Client: Which surface of the target, a DegV family protein with an EDD domain from Coriobacteriales, does this 63-residue minibinder cover?

Target: MFRIVCDTLSDFPKEWCEAHDVHLVAMHLRGKYKDELDVLGVHPADVYVDLAAKGILRLSQPSAAEFMEVFNQLIDQSDDPIICITASSALVQVFDNAVAAAREVKKRCQVAVIDSKLVSAGEAMVVADLVHARQVGMSFEEAIEHVQQLIPRVTVLFITPPGAALYNHTRSNPLKRLRTIVDGWTGSYGFVAMDGRGHLTRVGHHGDQRLLAGRIARLMSLDAQREGPLRYIEVSVGFPRNLSILEKPLDTNEFTSTRSTVINASGSVAVALGLGAMGIAYAPVRYLVHESSETDPLKDLESLEREGLVAHADDNL

Starting binder: DDFFDDDDIDEFFALLSLMKSDSEKGKELLERLKEFKDEYKEIYKEKFKRILEILGDDDDDDD

Modelled complex:
């Protein structure tokens, strides 16, 4: 059976990854922190508190050595091949570092590194469906092809708070560094989408989040008319009650869609999108692994995340 | 493997690192992925066009 690795921009809580044999390589949080591992070290809830207190936080990608450490641990246990899903290479240099690590272990193990060109709930949908592909017995080659077919069919959209900064990295020029694109819209929430090159792109804005949510539902309705029923994941950066803004127009629409889960954003996504951001990732069911309720890998995510948050709160007492 | 290290696919696909270039299943997979490359580009192009049409602003001067 193939092994699964992804980065923490996927937003998965570590407890879900442990339960589903997914191995994380962490983004780094700096600034207020000297150097902390997102998810595996500092809990996302602590990052939300620091952002609310106007703490300055910066991101950096995991190194090739950090990917190699995880690959070597897996190779020491088994010769089974590895599929590594990364966040979009246009956001951070995570993909190139994973590829460098894969090349170093090439003679000992097959490692496929896949740039999802997605982030957050979009990357999570790809990784979760890869877990599902493994559960139903897909081979390494079948799973790679399946994921590659799925990726362009996943749409991920965010509503970001006024003045939110967007992080993008130009992969095609090796002299370029990570860039921050700042959109300063006083009183306006931003519409943010992934473009075809994997960049976070501001495509619109409005002062009323409800209008933005209605437009998202309209886009989903048109995609469902074209390609059939949808499945979706919602993500919140610190304010999960605000997801009702997204849910309301979905509940009143004429198309079939099903929520797989709700995810609370990782610390890295919170830094990248801003506290108070929310998002949705969706895909037509026809591109996902055929499900039964017993094989859905996202079914236990909310309960495992809740258990992890309770354990974290107890440790802080 | 040299053909997964080829830069001509990395603008639109994940760069794949298949360690056994002489594997028959690996060769077949790579051929199908190369054929999918142009379809991949068209899917994204059409998707982003729809995103801009539905979610984009009518206002032209946002900067």
């Amino acid at each position: 059976m193939f092994r699964i690795v992804c980065d923490t921009l996927s937003d998965f809580p570590k407890e879900w990854c442990e339960a589903h044999d997914v191995h994380l390589v962490a983004m780094h949080l700096r600034g207020k922190y000297k150097d902390e591992l997102d998810v595996l070290g500092v809990h996302p809830a602590d990052v939300y508190v620091d952002l609310a207190a106007k703490g300055i936080l910066r991101l950096s990608q995991p190194s090739a050595a950090e990917f190699m450490e995880v690959f070597n641990q897996l190779i020491d246990q088994s010769d089974d091949p590895i599929i590594c899903i990364t966040a979009s290479s246009a956001l951070v240099q995570v993909f190139d570092n994973a590829v460098a690590a894969a090349r170093e272990v090439k003679k000992r193990c097959q490692v496929a590194v896949i740039d999802s060109k997605l982030v957050s709930a979009g990357e999570a949908m790809v990784v979760a469906d890869l877990v599902h592909a493994r559960q139903v017995g897909m081979s390494f080659e079948e799973a790679i092809e399946h994921v590659q077919q799925l990726i362009p069919r996943v749409t991920v959209l965010f509503i970001t708070p006024p003045g939110a900064a967007l992080y993008n990295h130009t992969r095609s020029n090796p002299l370029k560094r990570l860039r921050t694109i700042v959109d300063g819209w006083t009183g306006s929430y931003g519409f943010v989408a992934m473009d075809g090159r994997g960049h976070l792109t501001r495509v619109g804005h409005h002062g009323d989040q409800r209008l933005l949510a209605g437009r998202i539902a309209r886009l989903m309705s048109l995609d469902a008319q074209r390609e059939g029923p949808l499945r979706y994941i919602e993500v919140s950066v610190g304010f999960p009650r605000n997801l009702s803004i997204l849910e309301k127009p979905l509940d009143t629409n004429e198309f079939t869609s099903t929520r797989s889960t709700v995810i609370n954003a990782s610390g890295s996504v919170a830094v990248a999108l801003g506290l108070g951001a929310m998002g949705i990732a969706y895909a037509p069911v026809r591109y996902l692994v055929h499900e039964s309720s017993e094989t859905d890998p996202l079914k236990d995510l909310e309960s495992l995340e809740r258990e992890g948050l309770v354990a974290h709160a107890d440790d802080n007492l | 493997d040299d053909f997964f290290d080829d830069d001509d696919i990395d603008e639109f696909f994940a760069l794949l690192s298949l360690m056994k270039s002489d594997s028959e299943k690996g060769k077949e997979l790579l051929e199908r992925l190369k054929e999918f490359k142009d379809e991949y580009k068209e899917i994204y192009k059409e998707k982003f066009k729809r995103i801009l049409e539905i979610l984009g602003d009518d206002d032209d001067d946002d900067d």

Consultant: A long stretch of helices, strands and loops, mixing hydrophobic patches with charged side chains. Every structure and outcome here is computed, however plausible, and none is measured. Residues numbered up to 63 are the binder's; higher numbers are the target's.

Client: Does p.Asp10Asn/p.Glu11Lys/p.Leu15Met bind more tightly or more loosely than the start?

Consultant: Neither; predicted binding is similar, so the start remains the current lead. In the first helix, Lys11 gains a hydrogen bond to Ser89, Met15 trades Phe95 for Val99 and Val113, and position 10 stays unengaged.

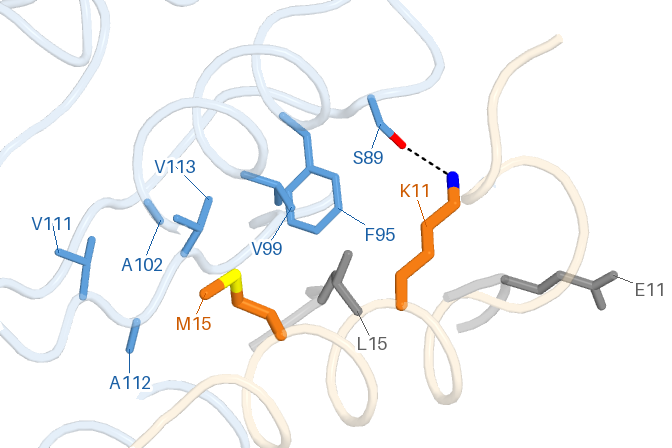
p.Leu15Met/p.Glu11Lys near Ser89, Phe95 and Val99, with old side chains gray, new ones orange and target residues blue. Throughout, dashed lines are the polar contacts of just the one model drawn; some don't hold up in repeat predictions, and the text doesn't count them.

Client: How does p.Ser17Glu/p.Ile51Ala/p.Asp62Glu rank?

Consultant: Far below the current lead, with no reliable pose predicted. Ile51, in the second helix, rests against Ala193 and Val203, and alanine probably leaves a gap, though the other substitutions may contribute.

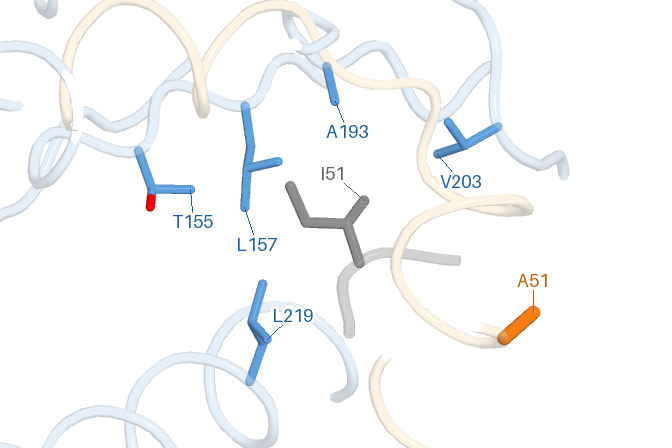
p.Ile51Ala overlaid on the earlier pose, near Ala193 and Val203.

Client: Would p.Ile43Trp/p.Lys47Asn/p.Ile51Tyr lose grip?

Consultant: Yes, badly in the prediction, which finds no convincing placement. Bulky rings may crowd Ile43's site on Pro152 and Arg153, or Ile51's patch. Asparagine may be too short for Lys47's hydrogen bonds to the Pro152 and Val154 backbone.

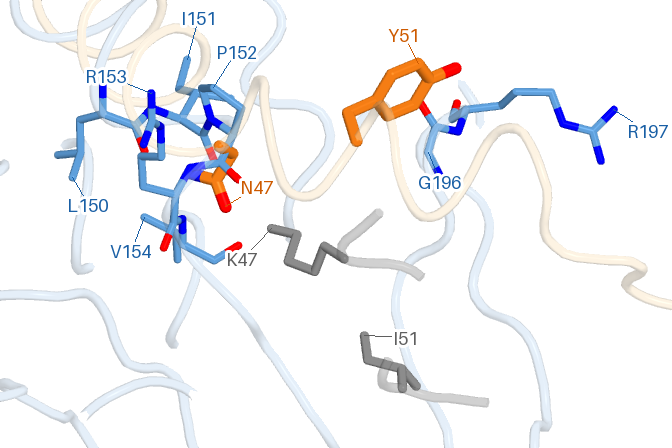
p.Ile51Tyr/p.Lys47Asn overlaid on the earlier pose, near Pro152 and Val154.

Client: Is p.Lys20Phe/p.Tyr40Asn/p.Lys47Glu tighter or looser?

Consultant: Much looser, as modelled, and its position is uncertain. Glutamate cannot donate hydrogen bonds to backbone carbonyls as Lys47 can, and asparagine lacks the ring Tyr40 lays against Lys117, Ile151 and Pro152. Either could matter.

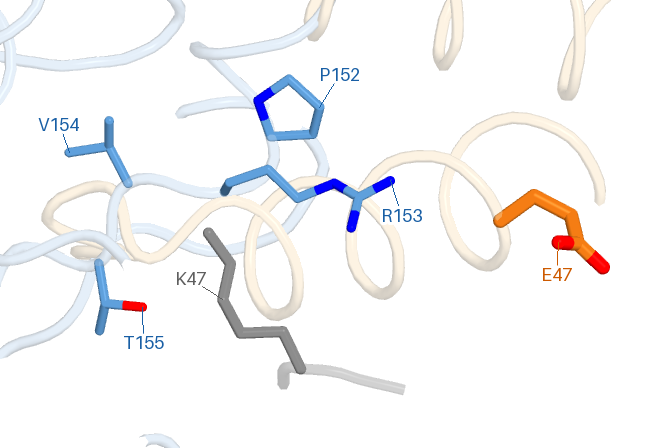
p.Lys47Glu overlaid on the earlier pose, near Pro152 and Val154.

Client: Where does p.Phe3Tyr/p.Lys20Leu/p.Asp60Phe rank?

Consultant: Higher in predicted binding, so it becomes the current lead. Three largely idle loop positions engage as the pose shifts. Tyr3 meets Asp195 and forms backbone hydrogen bonds with Gly196 and Arg197, Leu20 reaches Phe140, and Phe60 lies against His206, Leu212 and Arg215. Phe12 also settles onto Phe95. The added nonpolar contact plausibly helps, but the credit is shared.

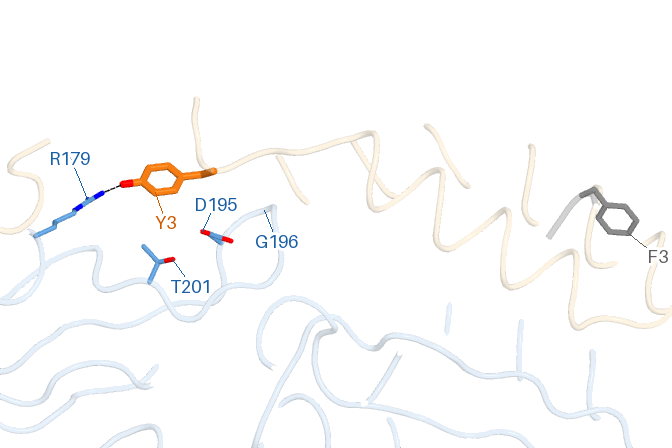
p.Phe3Tyr near Asp195 and Gly196, with the old binder overlaid on the new pose.

Client: Would p.Lys25Gln/p.Tyr44Phe/p.Phe48Leu loosen the hold?

Consultant: Yes, sharply in the prediction, leaving no trustworthy pose. It removes a positive charge beside Glu141, a hydroxyl near Lys117 and Pro152, and a ring covering Met194, Asp195 and Val203. Their effects cannot be separated.

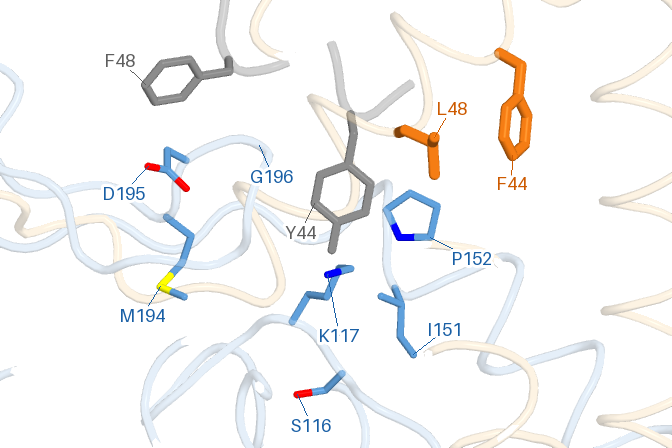
p.Phe48Leu/p.Tyr44Phe overlaid on the earlier pose, near Pro152, Met194 and Asp195.

Client: Does p.Asp2Glu/p.Leu33Val/p.Phe36Tyr bind more or less tightly?

Consultant: Less tightly, by prediction. Tyr36 adds hydrogen bonds to Glu145 and Gln149, but the shorter Val33 loses Gln148 and position 2 loses its backbone bond to Arg197. The new bonds apparently fail to compensate.

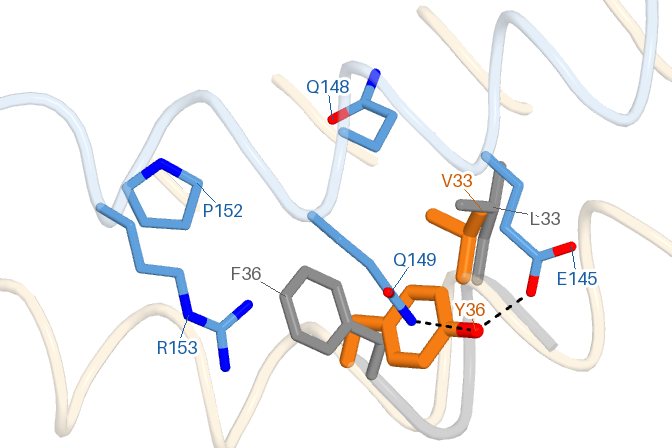
p.Phe36Tyr/p.Leu33Val near Glu145, Gln148 and Gln149.

Client: How does p.Met19Leu/p.Tyr40Trp/p.Lys47Arg compare with the current lead?

Consultant: Its computed rank is far lower. Position 19, in the first helix, moves from Ala112 and Val113 to Ala102, and Ile51 loses Leu157. Yet Trp40 and Arg47 keep their contacts and add more, so the large drop is poorly explained.

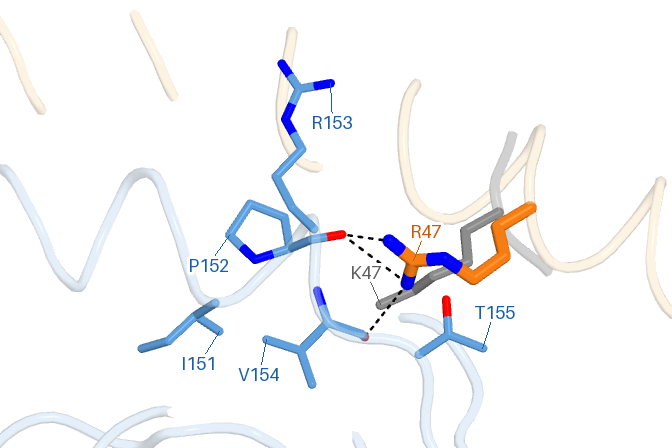
p.Lys47Arg near Pro152, Val154 and Thr155.

Client: Would p.Asp2Lys/p.Leu20Ile/p.Ile54Glu lose grip?

Consultant: No, its predicted grip tightens, making it the current lead. Glu54, late in the second helix, forms salt bridges with Arg215 and Arg218, which isoleucine cannot. That is the likeliest reason, though it is not isolated. Lys2 keeps the backbone bond to Arg197, while Ile20 gives up Phe140.

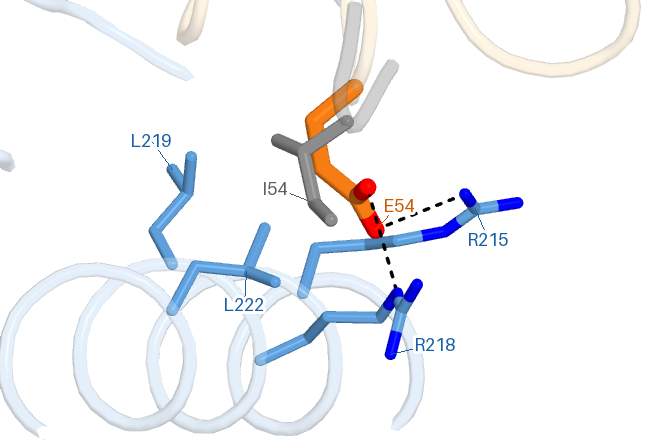
p.Ile54Glu near Arg215, Arg218 and Leu219.

Client: Is p.Met19Leu/p.Lys47Arg/p.Asp61Glu tighter or looser?

Consultant: Neither, in the model; the current lead stands. Leu19 keeps Val113, Arg47 preserves the backbone hydrogen bonds, and position 61 still only grazes His205. Tolerance of Leu19 and Arg47 casts suspicion on Trp40 earlier, although the background differs.

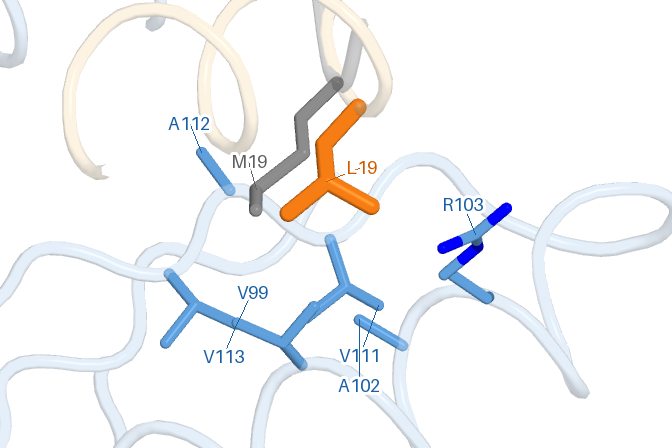
p.Met19Leu near Ala102, Arg103 and Val113.

Client: Where does p.Met19Ile/p.Phe36Lys/p.Lys47Arg fall?

Consultant: Far below the current lead in predicted binding. Ile19 leaves Val99, Ala112 and Val113 for the neighboring Arg103 and Lys106, Lys36 loses phenylalanine's contact with Gln149, and Arg47 bonds only to Pro152. Since arginine is tolerated in another design, the other two are likelier causes.

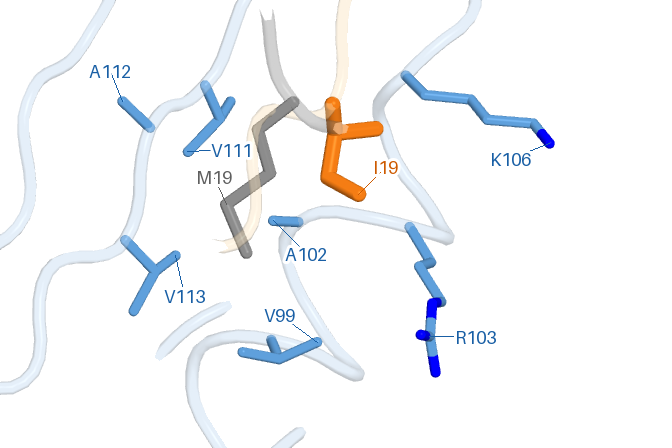
p.Met19Ile near Val99, Arg103, Lys106 and Val113.

Client: Would p.Asp8Leu/p.Leu29His/p.Phe36Leu weaken the grip?

Consultant: Yes, a large loss is expected. His29 bonds to Glu145 but abandons Ile144, and Arg32's salt bridge to Glu145 disappears. Leu36 still touches Gln149, while position 8 stays peripheral. Disturbing this section of the second helix seems costly.

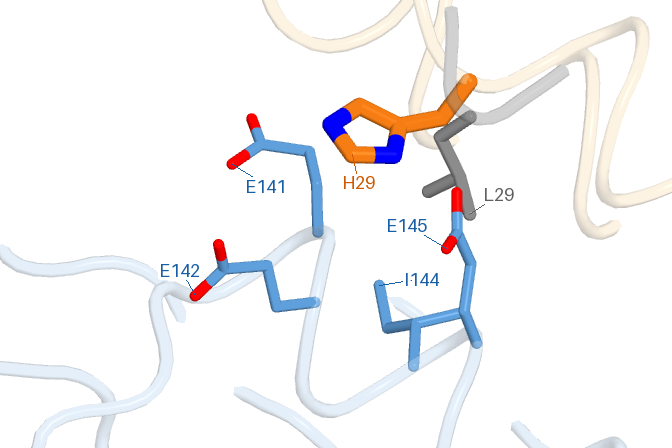
p.Leu29His near Glu141, Ile144 and Glu145.

Client: Does p.Met19Thr/p.Lys47Leu/p.Phe60Ile hold more tightly or more loosely?

Consultant: Far more loosely, the prediction says, without a dependable pose. Leucine's side chain cannot make Lys47's hydrogen bonds, threonine lacks methionine's reach, and isoleucine may cover Leu212 and Arg215 less well than a ring. Any could contribute.

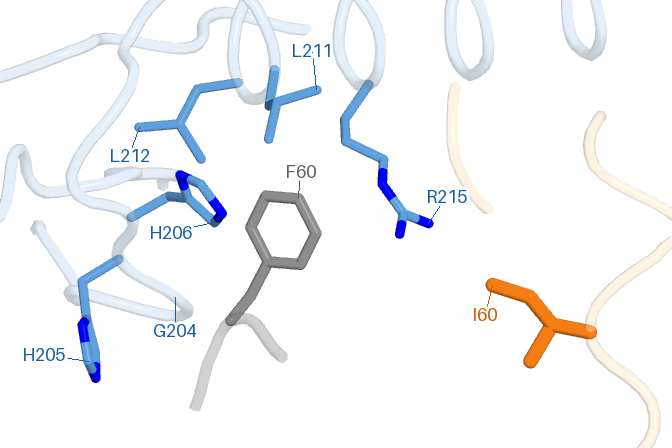
p.Phe60Ile overlaid on the earlier pose, near Gly204, Leu212 and Arg215.

Client: How does p.Leu18Asp/p.Met19Leu/p.Leu55Ile rank?

Consultant: Level with the current lead in the computation, so it is not carried forward. Asp18 adds a salt bridge to Arg103, Leu19 retains Val113, and Ile55 keeps Phe191, Arg215 and Leu219. Contacts lost by Phe12 may offset any gain.

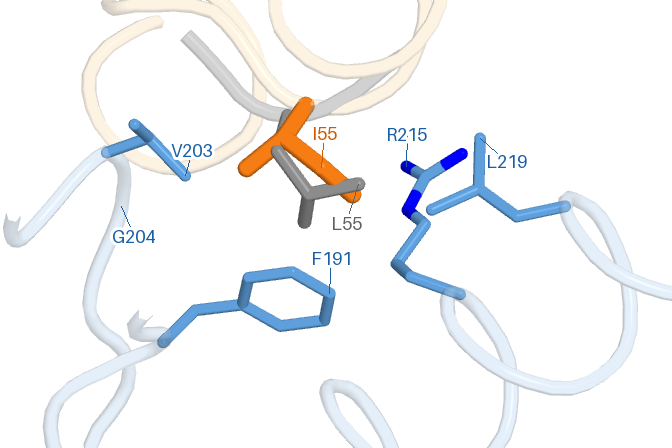
p.Leu55Ile near Phe191, Val203 and Leu219.

Client: Would p.Phe12Ser/p.Ser21Thr/p.Glu54Asp lose grip?

Consultant: No, the modelled grip is about the same, and the current lead stays. Ser12 sheds most of phenylalanine's packing and Met19 loses its patch, but Leu15, Leu16 and Thr21 gain contacts, perhaps compensating. Asp54 switches its salt bridge to Arg226, suggesting either acid suits this area.

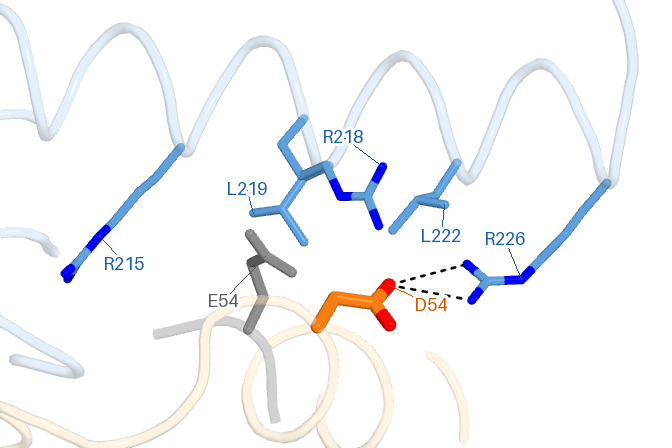
p.Glu54Asp near Arg215, Arg218 and Arg226.

Client: Is p.Tyr3Phe/p.Met19Val/p.Ile43Met tighter or looser?

Consultant: Much looser, by prediction. Val19 merely brushes Val111, Phe3 loses the backbone bonds to Gly196 and Arg197, and Glu39's salt bridge to Arg153 goes, although Met43 keeps its contacts. Every design with a beta-branched residue at 19 fares badly, but always alongside other substitutions.

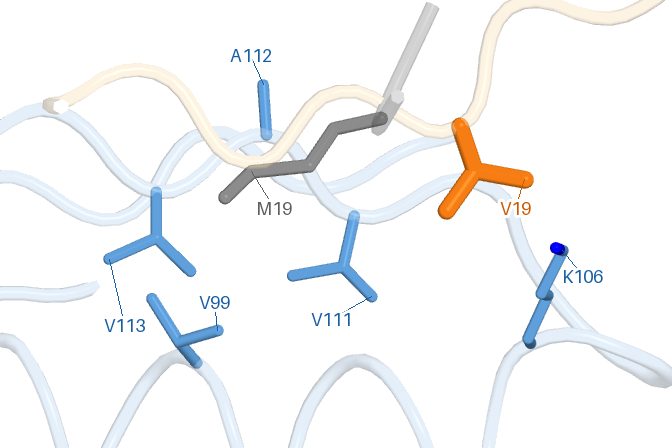
p.Met19Val near Val99, Val111 and Val113.

Client: Where does p.Asp1His/p.Lys2Asn/p.Leu18Ile rank?

Consultant: Below the current lead in predicted binding. Positions 1 and 2 lose their backbone hydrogen bonds to Arg197, and position 18 loses its own to Lys106. The side chains presumably act indirectly, by shifting the backbone.

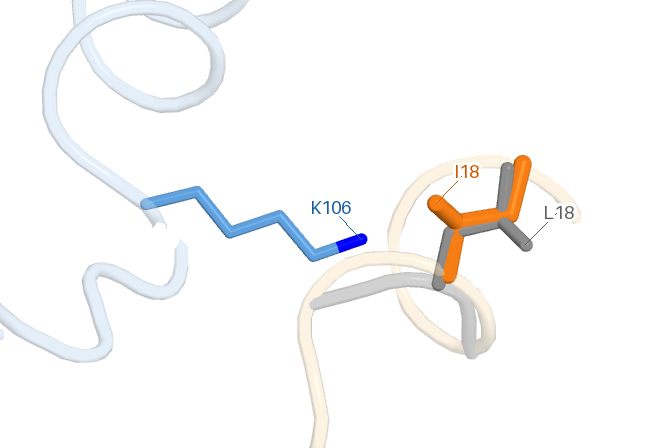
p.Leu18Ile near Lys106.

Client: Which design is best overall?

Consultant: The one carrying p.Asp2Lys/p.Phe3Tyr/p.Lys20Ile/p.Ile54Glu/p.Asp60Phe. It is predicted to bind far better than the start, with a confidently modelled interface.

Final binder: DKYFDDDDIDEFFALLSLMISDSEKGKELLERLKEFKDEYKEIYKEKFKRILEELGDDDFDDD

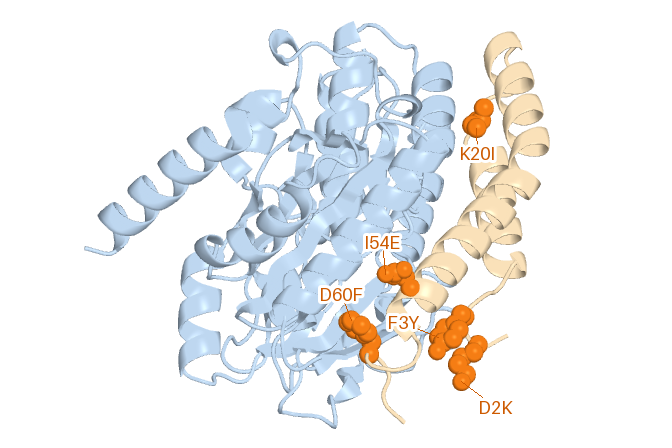
The final complex, with the target pale blue, the binder pale orange and side chains differing from the start as orange spheres.

Client: What does this target want from a binder?

Consultant: The predictions favor a second helix with Leu29 on Ile144, Leu33 on Gln148, rings at 36, 40, 44 and 48, and medium aliphatic residues at 51 and 55. Position 47 suits a long, positive donor, lysine or arginine, for the backbone around Pro152. Position 54 suits an acid facing the target's arginines. Elsewhere they favor methionine or leucine at 19, Tyr3 beside the Gly196 loop and Phe60 on Leu212.

They disfavor short or acidic residues at 47, alanine or tyrosine at 51, beta-branching at 19, possibly tryptophan at 40, and trading packing for polar bonds around Glu145. Because substitutions come in groups, each preference remains an inference.